Changes to a nanobody against ribosomal protein bS20

The surface covered by this nanobody lay on two helical stretches of small ribosomal subunit protein bS20, from an unclassified Planctomycetota bacterium. One stretch offered a cluster of alanines beside an isoleucine, an asparagine and a lysine. The other carried long, positively charged side chains around a leucine and an alanine.

The target sequence was: MPHTRSAKKRHRQNVRRRARNKPVKTHLKTRVKKFNAAIAAGDAEQAKKQQLLLQKSFDRAVGRRIIHRNQARRKKSAAGLKLNKLLRADAGT

The starting nanobody was: EVQLVESGGGLVQAGGSLRLSCAASGSISNYAQMRWYRQAPGKQRELVASILDDGFTAYVDSVKGRFTISRDNAENTLYLQMNSLKPEDTAVYYCWDLVSDSGVRVYWGQGTQVTVSS

Residues are numbered sequentially along each chain, without an antibody numbering scheme. Every structure and every judgment about binding here came from prediction, and none was measured. Each candidate was made from the baseline, meaning the best design up to that point, and compared with it.

The first candidate carried F56Y in the nanobody's CDR2 loop, and predicted binding was greatly reduced. The phenylalanine had rested against target K33, N36, A37 and A40, whereas the tyrosine version could not be placed reliably on the target. Tyrosine adds only a hydroxyl, which may have been unwelcome beside the nonpolar alanines, but there were no dependable new contacts to confirm this. The starting design remained the baseline.

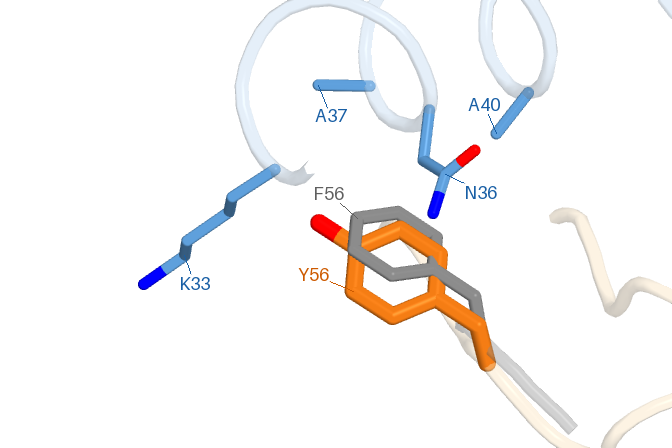
F56Y is laid onto the earlier design's pose, with the old side chain in gray, the new one in orange and target K33, N36, A37 and A40 in blue. Each close-up shows one of several predicted models, with close polar atoms joined by dashes; some don't hold up in repeat predictions, and the text doesn't count them.

A58Y, also in CDR2, improved predicted binding. The alanine had only grazed target A40, while the tyrosine lay against both A40 and A41. Alanines leave a helix surface low and accessible, and a broad ring probably covered space that a methyl group could not reach. This candidate became the baseline.

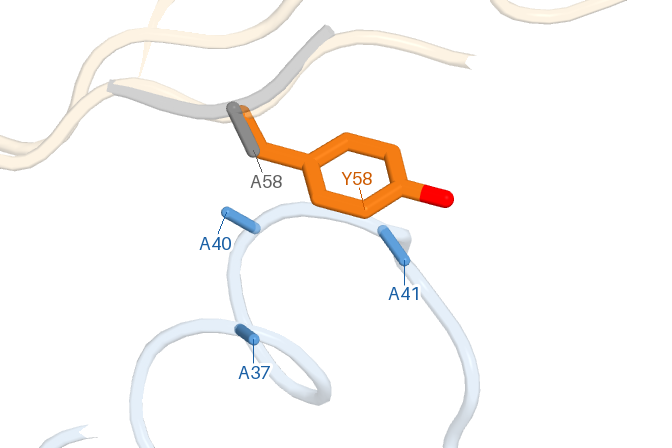
A58Y is shown with target A37, A40 and A41.

With V104I in CDR3, predicted binding was essentially unchanged. Isoleucine met the same target residues as valine, K85, R88 and A89, while binder L98 lost its contact with K85. The extra carbon found no new partner, and the change was not kept.

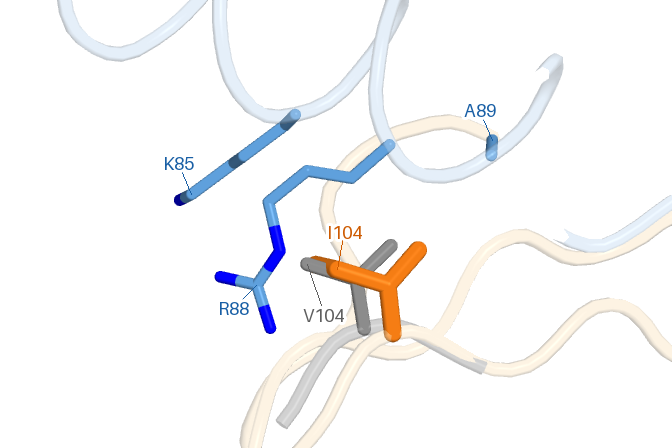
V104I is shown beside target K85, R88 and A89.

V106W, further along CDR3, made the modelled interaction weaker. Tryptophan kept the valine's contact with target A89 and also reached G92, but binder V104 came away from target K85. The bulky ring may have disturbed the loop for little return, since a glycine near the end of a chain offers scant surface. Valine was retained.

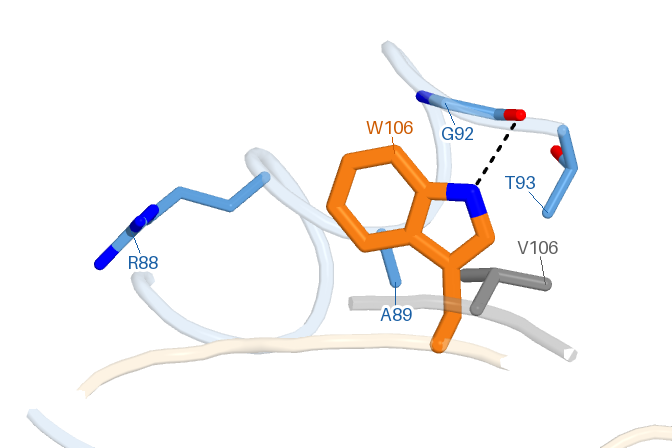
V106W appears with target R88, A89, G92 and T93.

V106G, at the same position, left the nanobody less likely to bind, by the model. The valine had touched target A89, but glycine made no consistent contact, and binder L98 lost its hold on target K85. Glycine removes the side chain and frees the backbone. Together with the tryptophan result, this suggested that a medium-sized residue supported the loop best, and the baseline stood.

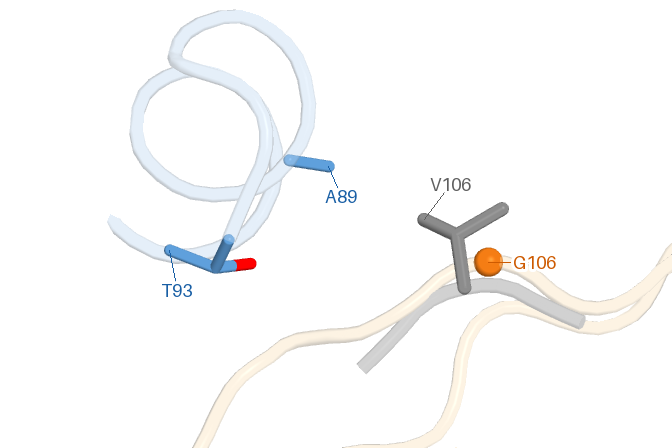
V106G appears with target A89 and T93.

Back in CDR2, F56L sharply reduced predicted binding. In this baseline the phenylalanine covered target N36, A37 and A40, and leucine no longer reached A37. Elsewhere, binder D54 lost its salt bridge to target K82, binder S50 its packing against target A40, and binder V104 its contact with target A89, although binder W96 now touched A89. Such scattered effects suggested that the flat ring helped seat the whole nanobody. The change was dropped.

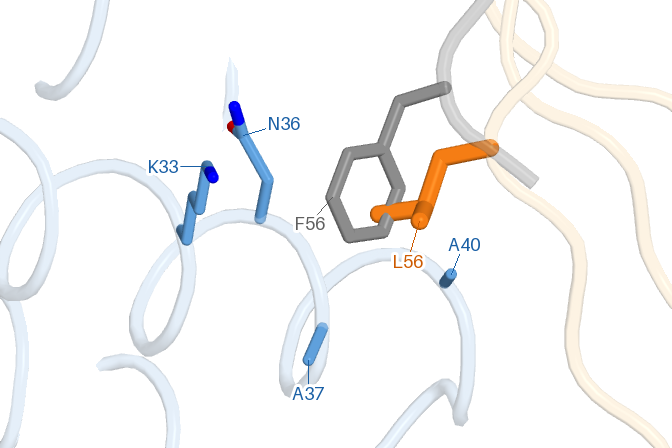
F56L is drawn with target K33, N36, A37 and A40.

A32L, in CDR1, was expected to hurt binding. The alanine had scarcely reached target K85, and leucine settled against it, but binder L98, S100 and V104 all lost their contacts with that lysine. The new side chain appeared to take a partner away from CDR3, a reminder that a local gain can carry a cost elsewhere. Alanine stayed.

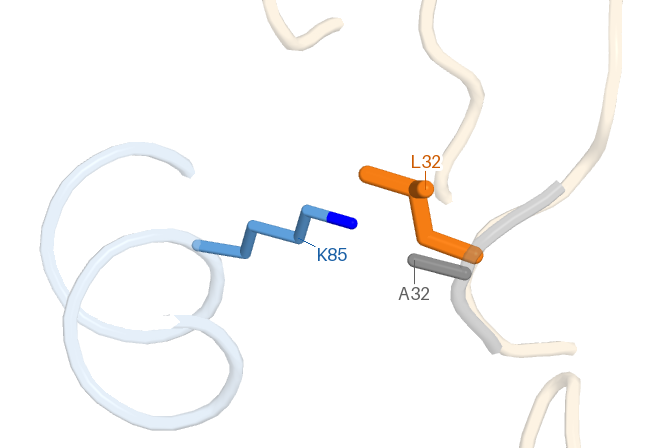
A32L is shown next to target K85.

Y58W in CDR2 left the modelled interaction about as strong as before. Tryptophan covered target A40 and A41, just as tyrosine had. Either aromatic ring seemed sufficient for this small patch, and the baseline kept tyrosine.

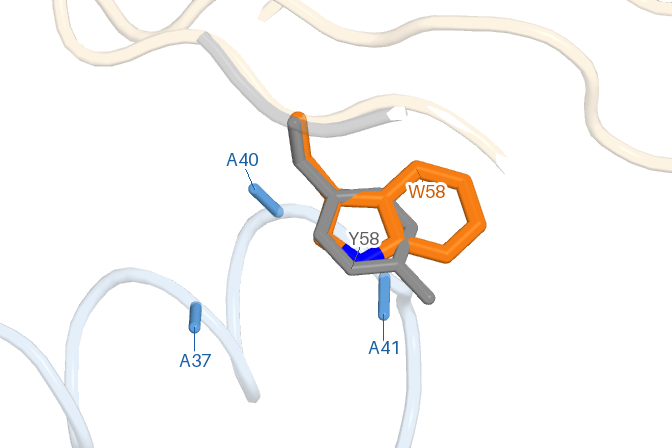
Y58W is drawn beside target A37, A40 and A41.

With Q33W in CDR1, the modelled interaction got stronger. Glutamine had formed hydrogen bonds to the backbone of target I39 and A40. Tryptophan gave these up and packed against target I39, K82, K85 and L86, spanning both helical stretches. Binder S100 also gained a hydrogen bond to target K85, while binder V104 lost contact with it. Lysine is charged only at its tip, so the hydrocarbon stems, together with the isoleucine and leucine, probably made a good nonpolar bed for the ring. The baseline now carried Q33W+A58Y.

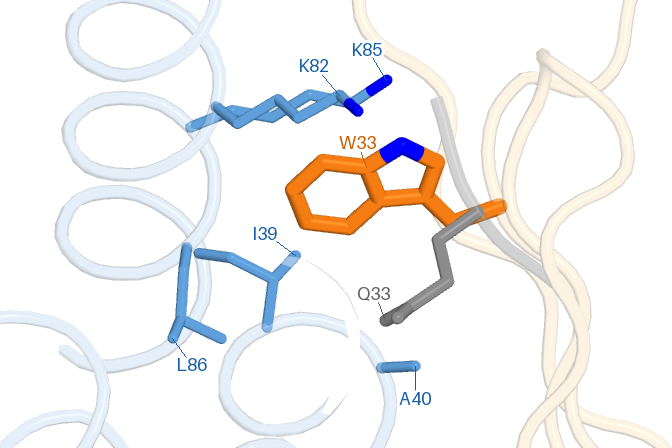
Q33W is shown among target I39, A40, K82, K85 and L86.

F56Y in CDR2 was tried again on this baseline, and predicted binding was reduced. Tyrosine stayed against target N36, A37 and A40 but lacked the phenylalanine's contact with target K33, and binder L52 parted from target N36. The penalty was milder than before, perhaps because the added aromatic residues helped hold the nanobody in place. Phenylalanine was kept.

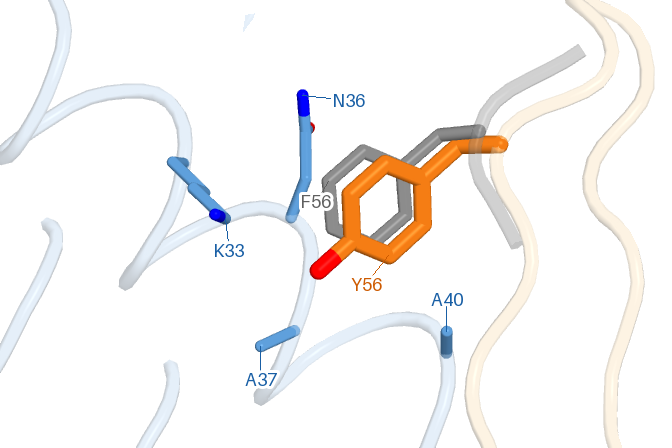
F56Y is shown with target K33, N36, A37 and A40.

R35Y, in CDR1, made the nanobody far less likely to bind, by the model. The arginine had only brushed target I39, A40, A41, G42 and L86, yet with tyrosine no trustworthy arrangement of the complex emerged. Those light contacts did not explain so large an effect. The change was discarded.

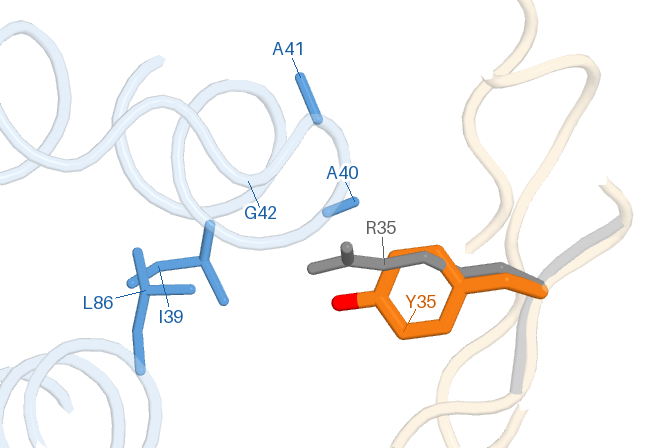
R35Y is laid onto the earlier design's pose beside target I39, A40, A41, G42 and L86.

The CDR3 change V104L made no appreciable difference to predicted binding. Leucine kept the valine's contacts with target R88 and A89 and added K85, but binder S100 lost both its hydrogen bond and its packing with that lysine. Gain and loss plausibly cancelled, and the baseline retained valine.

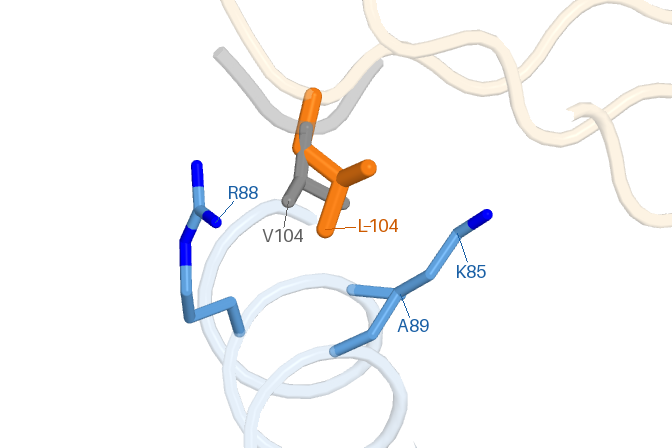
V104L appears beside target K85, R88 and A89.

R35M in CDR1 greatly weakened the modelled interaction. Where arginine had skimmed target I39 through G42 and L86, methionine gave no reliable placement. Since a slim, flexible replacement fared as poorly as tyrosine, bulk alone was an unlikely cause. Arginine's charge or hydrogen bonding may have mattered, and it stayed in the baseline.

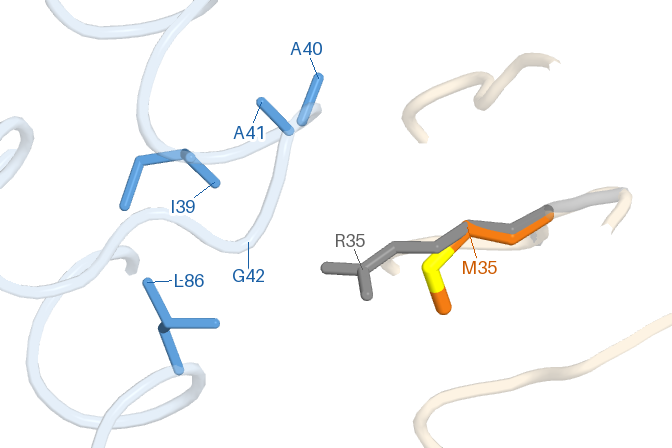
R35M is overlaid on the earlier design's pose with target I39, A40, A41, G42 and L86.

Predicted binding held level with G103N in CDR3. Glycine and asparagine each made only glancing contact with target R88, so this position seemed to lie at the margin of the interface. The change was not carried forward.

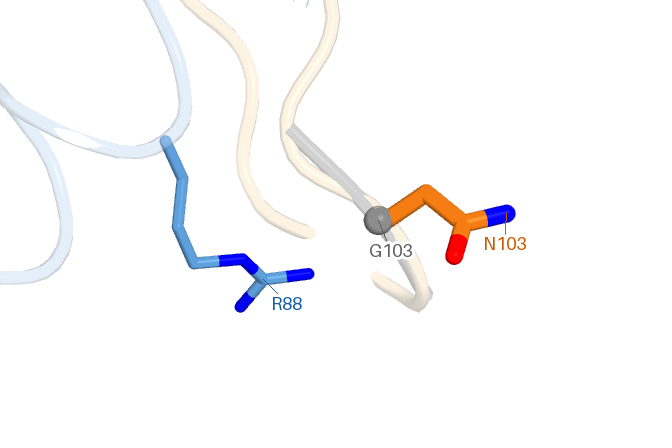
G103N is shown near target R88.

Y58R in CDR2 was expected to hurt binding severely. The tyrosine in this baseline lay across target A37, A40 and A41, and the arginine version had no convincing position on the target. Alanine side chains offer nothing to pair with a charge, and a target rich in lysine and arginine may also repel an added positive group. Tyrosine remained.

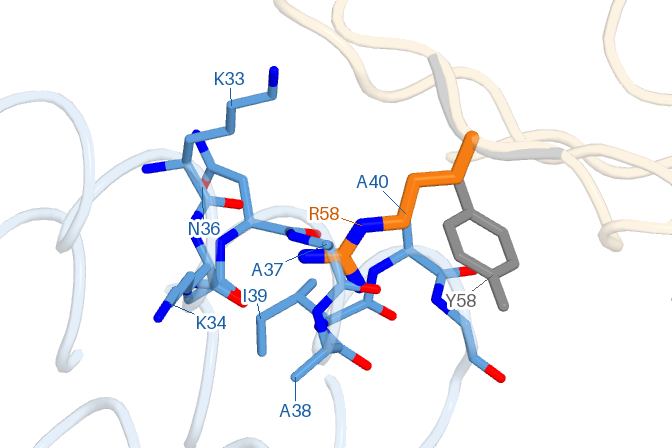
Y58R is laid onto the earlier design's pose along target K33 through A41.

L52V, also in CDR2, reduced predicted binding. Leucine had touched target N36, I39 and A40, while valine reached only A40. Binder F56 also lost contact with target A40, and binder S100 lost its hydrogen bond to target K85. Valine is nonpolar too, but it is shorter and branches closer to the backbone, so it probably could not fill the same space. Leucine was kept.

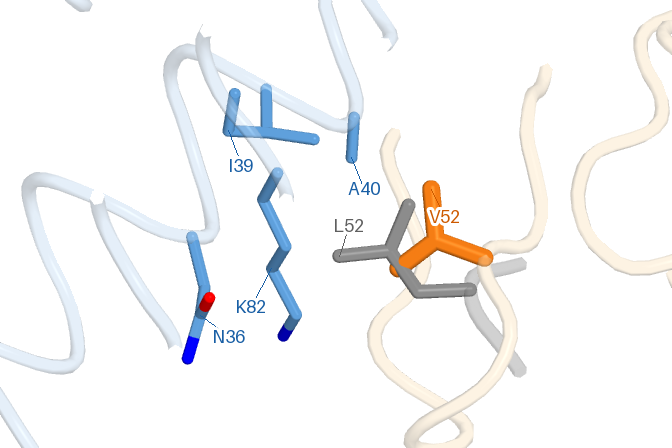
L52V is drawn with target N36, I39, A40 and K82.

The best design overall carried Q33W+A58Y. Its predicted binding was greatly improved over the start, and the modelled interface was of moderate confidence.

Its sequence was: EVQLVESGGGLVQAGGSLRLSCAASGSISNYAWMRWYRQAPGKQRELVASILDDGFTYYVDSVKGRFTISRDNAENTLYLQMNSLKPEDTAVYYCWDLVSDSGVRVYWGQGTQVTVSS

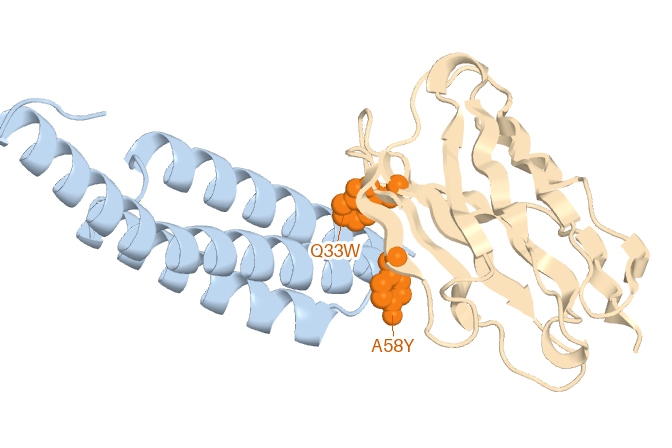
The whole final complex is shown with the target in pale blue, the binder in pale orange and the side chains that differ from the start as orange spheres.

On this target, the predictions favored aromatic and other nonpolar side chains fitted to the alanine patch and the neighboring lysine stems. The binder did best with tryptophan at 33 spanning both helical stretches, phenylalanine at 56, leucine at 52, and tyrosine or tryptophan at 58. Around these, binder L47 touched target A41, binder S50 hydrogen bonded to the backbone of target A40, and binder D54 paired with target K82. Binder L98 and S100 both met target K85. None of these supporting positions was varied, so their individual worth was untested. Binder position 104 accepted valine, isoleucine or leucine, and 103 accepted glycine or asparagine.

The predictions also favored keeping binder R35, A32 and V106, although none was among the main contacts of the final design. They argued against putting a positive charge over the alanine patch, adding a hydroxyl to the ring at binder 56 or removing that ring, shortening binder 52, and crowding target K85 from binder 32.